Substitutions in an antibody Fv directed at human USP19

The surface of human ubiquitin carboxyl-terminal hydrolase 19 (USP19) covered by the antibody Fv comprises β-strands, adjoining loops and a short helical segment, and mixes charged with hydrophobic side chains. All structures and outcomes described here are computed, not measured.

Target sequence: LAFVKNDSYEKGPDSVVVHVYVKEICRDTSRVLFREQDFTLIFQTRDGNFLRLHPGCGPHTTFRWQVKLRNLIEPEQCTFCFTASRIDICLRKRQSQRWGGLE

Starting Fv: VH: QVQLVQSGAEVKKPGSSVKVSCKASGYYFENYAISWVRQAPGQGLEWMGGIIPIFGTANYAQKFQGRVTITADKSTSTAYMELSSLRSEDTAVYYCARTYEFGDSEYYFDYWGQGTTVTVSS VL: QSVLTQPPSASGTPGQRVTISCSGSSSNIGSNYVNWYQQLPGTAPKLLIYDNNYRPRGVPDRFSGSKSGTSASLAISGLQSEDEADYYCAAWDDSLSGYVFGGGIKLTVL

Predicted complex (target, then binder):
Amino acid sequence: LAFVKNDSYEKGPDSVVVHVYVKEICRDTSRVLFREQDFTLIFQTRDGNFLRLHPGCGPHTTFRWQVKLRNLIEPEQCTFCFTASRIDICLRKRQSQRWGGLE
Amino acid sequence: QVQLVQSGAEVKKPGSSVKVSCKASGYYFENYAISWVRQAPGQGLEWMGGIIPIFGTANYAQKFQGRVTITADKSTSTAYMELSSLRSEDTAVYYCARTYEFGDSEYYFDYWGQGTTVTVSS
Amino acid sequence: QSVLTQPPSASGTPGQRVTISCSGSSSNIGSNYVNWYQQLPGTAPKLLIYDNNYRPRGVPDRFSGSKSGTSASLAISGLQSEDEADYYCAAWDDSLSGYVFGGGIKLTVL
């Protein structure tokens, strides 16, 4: 599993937004899987700074990052978006309650 | 609501091929694998193979290697299984199933299609 | 001649607790998570337990799974007539590079 620079915040009563700071995600080989209390980011990247932190890895390496969540989500209502500079993940909370943290 | 809707029943002669479709809805099709599982009359479940649509890569059970082709069309959210050189032993109900896959250790089918009966008779 | 071995049948009466067994090897149950599927007569299978002991949404908590070594068990407490079905254990097998099912066990509720 990869360790990635990230942050998160609660967006209104129903959502948590997670930002993952890895550039140049290969959209055709990258995805996010959601379950009721976790998500898994699976990705390939050409981000030179990221790759230098992972000796023996290259643009064809498949990286994985799984987060076990503090509370339940609705997996089928969660979304993600790959941008040039980062990955944005939006988690739809199952219950409209404050989490106070991602994990 | 996740839904997998399969094509209708088929009656085939030995030596021919069959292609079964599986249309997915209610989720992001590219994110999950689709597996194919068959069940002969009165018998248990048998995994045939699967595909991860975003990668386009299929894997197959050794028993079916060379006779089965599994594909996906992302634009229509539809997976396909084609079985060639049919024999009477291929008479079965064929299921598609949405597959959660994470490495080799986590692999399971959380939503299933209704099944497609394929009868091979001479 | 299933890779995973299950007894062919089991029975119980309403309200009883029944345990359904599944035996495998180090290449499947010993190394990988076990899943359970329920198949009611004339219907498609349904995921009942995943990753050894987790229940999907909608599965009652009277169903529970466990794993020890190369064996797994499904327990059903408070048995009900609608639990009459075939039950399959399943896991990934590293040696076969494929997913394997038990032969299925027919549960009869008397």

Residues are numbered sequentially along each chain, without an antibody numbering scheme. Each design is made from, and compared with, the best so far, termed the incumbent.

(1) The heavy Asn31Gln variant's predicted affinity for the target increases greatly. The starting Fv cannot be placed reliably on the target, whereas heavy Gln31, in CDR-H1, rests against target Arg31 and Phe80. It hydrogen-bonds to the backbone of target Val32 and, through its own backbone, to target Arg31. The extra methylene may let the amide reach the strand's main chain. This design becomes the incumbent.

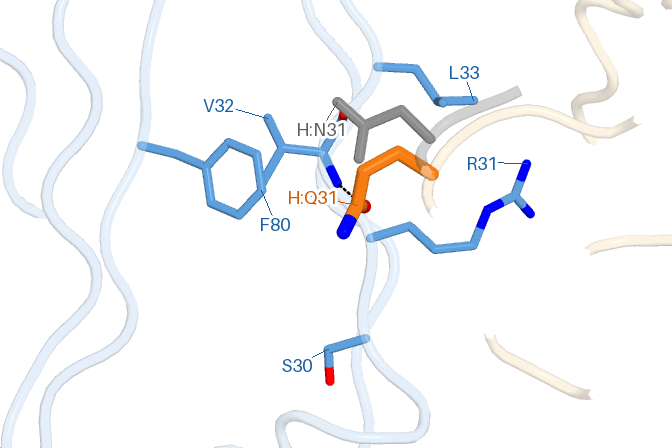
Heavy Asn31Gln, with the old side chain in gray, the new in orange, and target residues including Arg31, Val32 and Phe80 in blue. Only one of the repeated predictions is pictured each time, with dashes for its possible hydrogen bonds; the description keeps to bonds found in a majority of the models.

(2) Heavy Ile54Asn and Phe102Tyr with light Arg57Glu: a large predicted impairment of binding. In the incumbent, heavy Ile54 (CDR-H2) lies against target Asp28 and Arg31, heavy Phe102 (CDR-H3) covers target Thr40, Ile42, Arg64 and Gln66, and light Arg57 (CDR-L2) forms a salt bridge with target Glu74. The variant has no dependable binding orientation. Charge reversal opposite target Glu74 is a plausible cause, although the three effects cannot be separated. The incumbent stands.

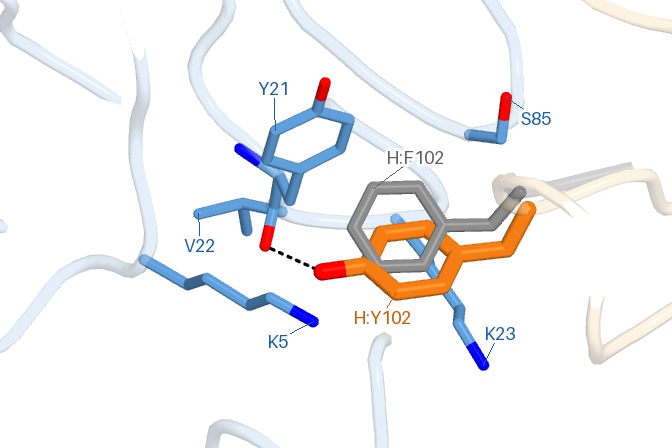
Heavy Phe102Tyr near target Lys5, Tyr21 and Lys23, with the old binder overlaid on the new pose.

(3) Judged against the incumbent, heavy Tyr28Val, Tyr32Leu, Glu106Trp and Tyr108Trp confer greatly diminished predicted binding. Beforehand, in CDR-H1, heavy Tyr28 contacts target Thr79 and Phe80, while heavy Tyr32 meets target Leu33 and hydrogen-bonds to the target Phe34 backbone. In CDR-H3, heavy Glu106 and Tyr108 hold target Arg35 by a salt bridge and a hydrogen bond, respectively. Afterwards the Fv's placement is uncertain, perhaps because the replacements lack the carboxylate and hydroxyl groups. None is retained.

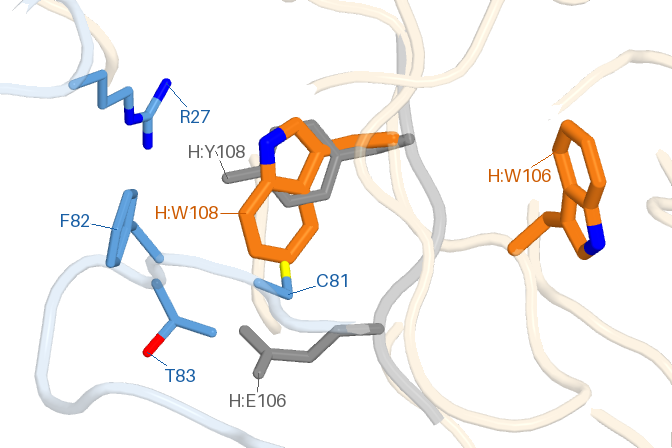
Heavy Tyr108Trp and Glu106Trp near target Arg27, Cys81 and Phe82, with the old binder overlaid on the new pose.

(4) The variant with heavy Gln31Asn, Phe102Tyr and Gly103Asp and light Tyr54Glu is predicted to bind the target better. Heavy Tyr102 keeps contact with target Thr40 and Arg64, gives up target Ile42 and Gln66, and hydrogen-bonds through its backbone to target Arg64. Heavy Asp103, like the glycine before it, only grazes that arginine, though its charge may suit the neighborhood. The restored heavy Asn31 makes marginal contact, and light position 54 makes no persistent contact in either form. Elsewhere, heavy Tyr27 gains target Glu76, while heavy Tyr28 loses target Phe80, heavy Tyr32 loses target Leu33, and heavy Glu101 loses its salt bridge with target Arg31. These mixed changes do not clearly explain the gain. All four substitutions are carried forward.

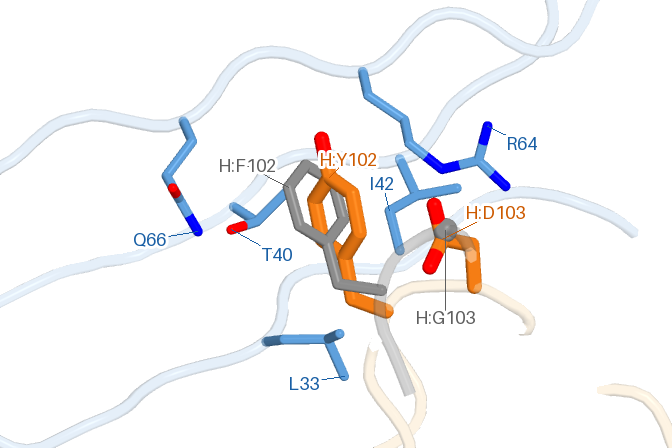
Heavy Phe102Tyr and Gly103Asp with target Thr40, Ile42, Arg64 and Gln66.

(5) Modelling of heavy Ile54Met with Phe55Trp places the design slightly below the incumbent. In CDR-H2, heavy Met54 retains target Arg31 and adds target Phe80. Heavy Phe55 lies along target residues 28 to 31; the tryptophan exchanges target Ser30 for Ile42 and hydrogen-bonds to the target Thr29 backbone. Heavy Asn31 and Tyr32 also gain packing. The added contacts do not account for the small decline, and the incumbent is kept.

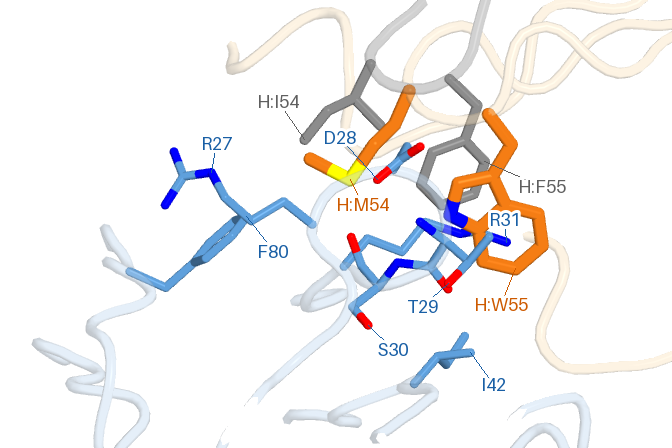
Heavy Phe55Trp and Ile54Met with target Asp28, Thr29, Arg31, Ile42 and Phe80.

(6) The heavy Ile54Arg variant's predicted affinity is roughly maintained. Packing against target Arg31 gives way to hydrogen bonds with the backbones of target Arg27 and Ser30, while heavy Asn31 and Tyr32 pick up target Phe80 and Leu33, respectively. The new contacts may simply offset the lost one. The incumbent is unchanged.

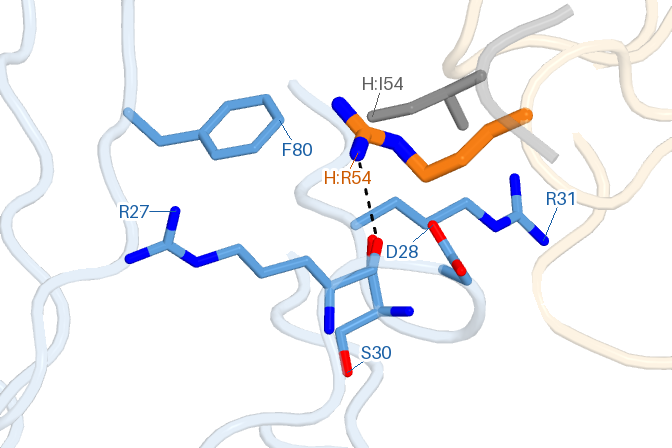
Heavy Ile54Arg with target Arg27, Ser30 and Arg31.

(7) Heavy Asn31Asp and Phe55Trp with light Glu54Gln: a severe expected impairment of binding. In the incumbent, heavy Asn31 skims the strand around target Val32, heavy Phe55 covers target residues 28 to 31, and light Glu54 has no lasting partner on the target. The variant yields no reliable complex, so its contacts cannot identify the cause. The substitutions are discarded.

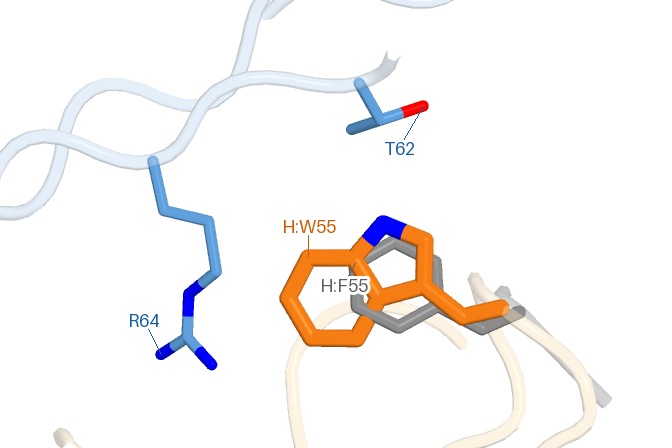
Heavy Phe55Trp near target Thr62 and Arg64, with the old binder overlaid on the new pose.

(8) Relative to the incumbent, heavy Glu30Ser confers much weaker computed binding. Heavy Glu30, in CDR-H1, has no consistent target contact, yet with serine the Fv's position becomes uncertain. Direct contacts offer no explanation; an effect on loop shape or longer-range electrostatics is possible. The glutamate stays.

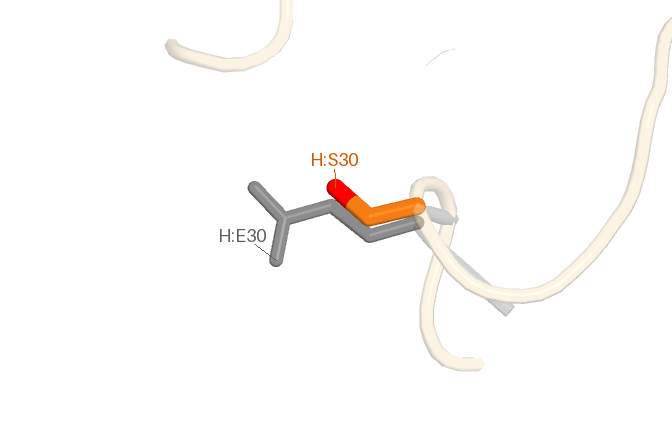
Heavy Glu30Ser, with the old binder overlaid on the new pose and no target residue close enough to draw.

(9) The heavy Ile52Glu variant is predicted to bind the target worse. Heavy Ile52, in CDR-H2, rests on target Arg31, whereas the glutamate pairs with target Arg64 in a different binding orientation. The new salt bridge apparently does not compensate for losing the original arrangement, and isoleucine is retained.

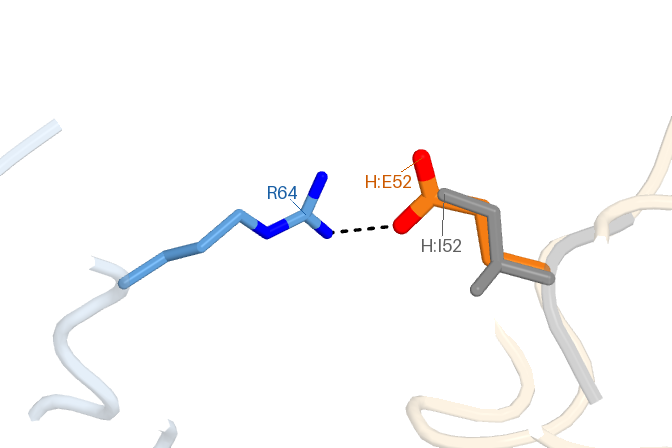
Heavy Ile52Glu and target Arg64, with the old binder overlaid on the new pose.

(10) Computation places heavy Tyr28Lys, Gly50Arg and Phe55Trp together above the incumbent. Heavy Trp55 preserves packing with target Asp28, Thr29 and Arg31 and hydrogen-bonds to the target Ser30 backbone, presumably through the indole NH that phenylalanine lacks. Heavy Lys28 trades the tyrosine's packing against target Glu76, Gln77 and Thr79 for glancing contact with target Glu76 and Phe80. Heavy position 50, in CDR-H2, has no stable target contact before or after. No substitution can be credited alone, particularly as heavy Trp55 also occurs in designs 5 and 7. All three pass into the new incumbent.

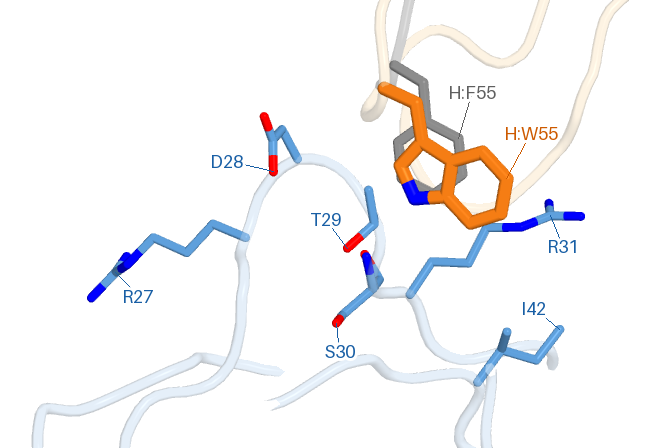
Heavy Phe55Trp with target Asp28, Thr29, Ser30 and Arg31.

(11) With heavy Lys28Tyr, Arg50Gly and Ile54Tyr, predicted affinity decreases sharply. Heavy Tyr28 lies along target residues 76 to 79, and heavy Gly50, like the arginine, makes no sustained contact. Heavy Tyr54 adds target Ser30 and Phe82 to the isoleucine's partners, target Arg31 and Phe80, and heavy Tyr102 gains target Leu33. This broader packing leaves the loss unexplained; the reversions, the bulkier heavy residue 54, or both may be responsible. The incumbent stands.

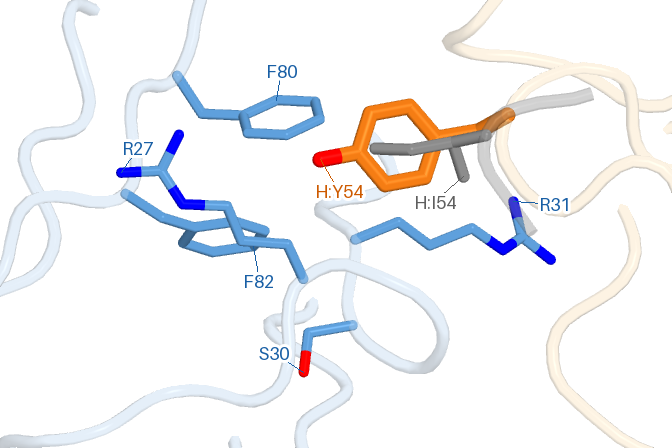
Heavy Ile54Tyr with target Ser30, Arg31, Phe80 and Phe82.

(12) Heavy Ile54Thr with Asp104Ser: a predicted impairment of binding. The smaller, more polar threonine leaves target Phe80 and only brushes target Asp28, Ser30 and Arg31. Heavy Trp55 shifts its hydrogen bond from the backbone of target Ser30 to that of Thr29, and the heavy Asn31 backbone gains one to target Arg31. Lost packing is a plausible cause, but removing the charge at heavy position 104 (CDR-H3) may contribute, although neither residue there steadily engages the target. Neither substitution is kept.

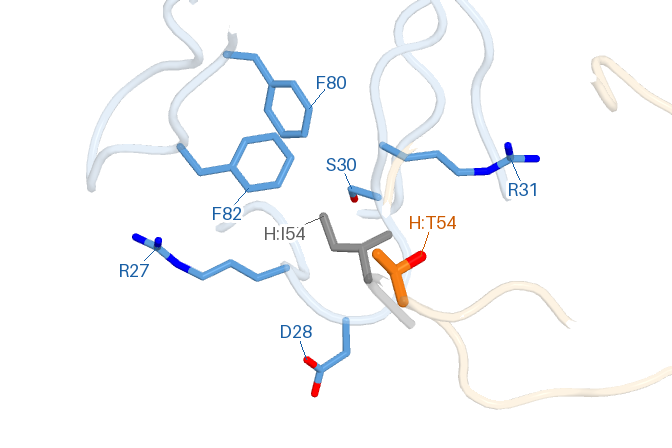
Heavy Ile54Thr with target Asp28, Ser30, Arg31 and Phe80.

(13) Judged against the incumbent, heavy Gly26Tyr, Ile52Tyr and Glu101Ser confer greatly diminished modelled binding. Heavy position 26 (CDR-H1) remains at the fringe of target Glu76. Target Arg31 loses its packing with heavy residues 52 and 54 and its hydrogen bond with the backbone of heavy residue 101 (CDR-H3). Heavy Ile54 also releases target Phe80, and heavy Tyr27 releases target Glu76. The looser enclosure of target Arg31 may outweigh new contacts from heavy Asn31, Tyr32 and Trp55. The incumbent is kept.

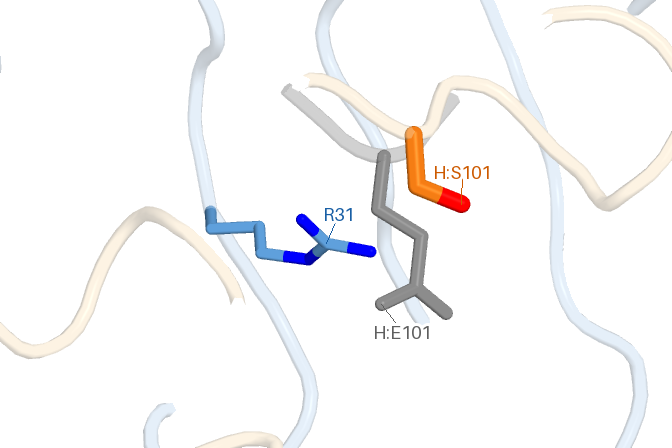
Heavy Glu101Ser with target Arg31.

(14) The variant with heavy Tyr100Trp and light Asp51Glu and Arg57Tyr is expected to bind far worse. In the incumbent, heavy Tyr100 (CDR-H3) sits against target Leu33 and Arg35, while light Asp51 and Arg57 (CDR-L2) form salt bridges with target Arg35 and Glu74, respectively. The variant cannot be positioned with confidence. Crowding around target Arg35 and loss of the charge opposite target Glu74 are both possible causes. None of the three is adopted.

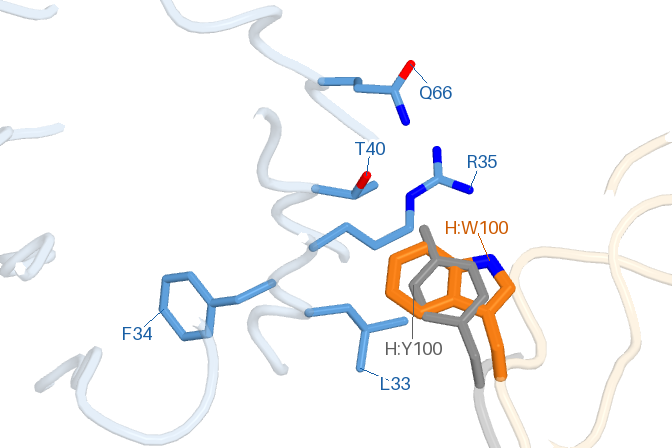
Heavy Tyr100Trp with target Leu33, Phe34 and Arg35.

Design 10 is the best overall, with predicted binding far better than that of the starting Fv and an interface modelled with moderate confidence. It carries heavy Tyr28Lys, Gly50Arg, Phe55Trp, Phe102Tyr and Gly103Asp and light Tyr54Glu.

Final Fv: VH: QVQLVQSGAEVKKPGSSVKVSCKASGYKFENYAISWVRQAPGQGLEWMGRIIPIWGTANYAQKFQGRVTITADKSTSTAYMELSSLRSEDTAVYYCARTYEYDDSEYYFDYWGQGTTVTVSS VL: QSVLTQPPSASGTPGQRVTISCSGSSSNIGSNYVNWYQQLPGTAPKLLIYDNNERPRGVPDRFSGSKSGTSASLAISGLQSEDEADYYCAAWDDSLSGYVFGGGIKLTVL

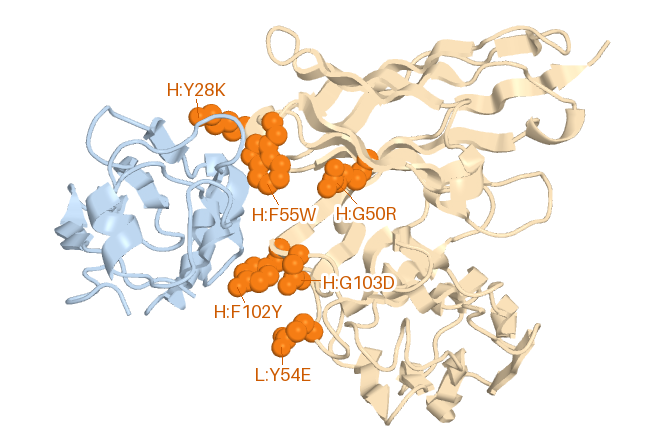
The final complex, with the target in pale blue, the binder in pale orange, and side chains that differ from the start as orange spheres.

The predictions favor a binder that surrounds target Arg31 and Arg35. The former is enclosed by the largely nonpolar heavy Ile52, Ile54 and Trp55 and the backbone of heavy Glu101. The latter takes carboxylates from heavy Glu106 and light Asp51, flanked by heavy Tyr100 and Tyr108. Tyrosines also suit the surrounding strands, with heavy Tyr32 at the target Phe34 backbone and heavy Tyr102 on target Thr40 and Arg64. Arginines meet the acidic edge: light Arg57 pairs with target Glu74, and heavy Arg98 with target Glu76, which heavy Val2 and Tyr27 also cover. Most of these preferences rest on modelled contacts and grouped substitutions.

Single substitutions favor isoleucine over glutamate at heavy position 52 and glutamate over serine at heavy position 30, while heavy position 54 tolerates arginine. Glutamine at heavy position 31 helps greatly in the starting background, although the best design does without it. The predictions disfavor combinations that strip the salt bridges or loosen the packing around target Arg31, and they caution against assuming that extra contacts help or that a residue without contacts is free to change.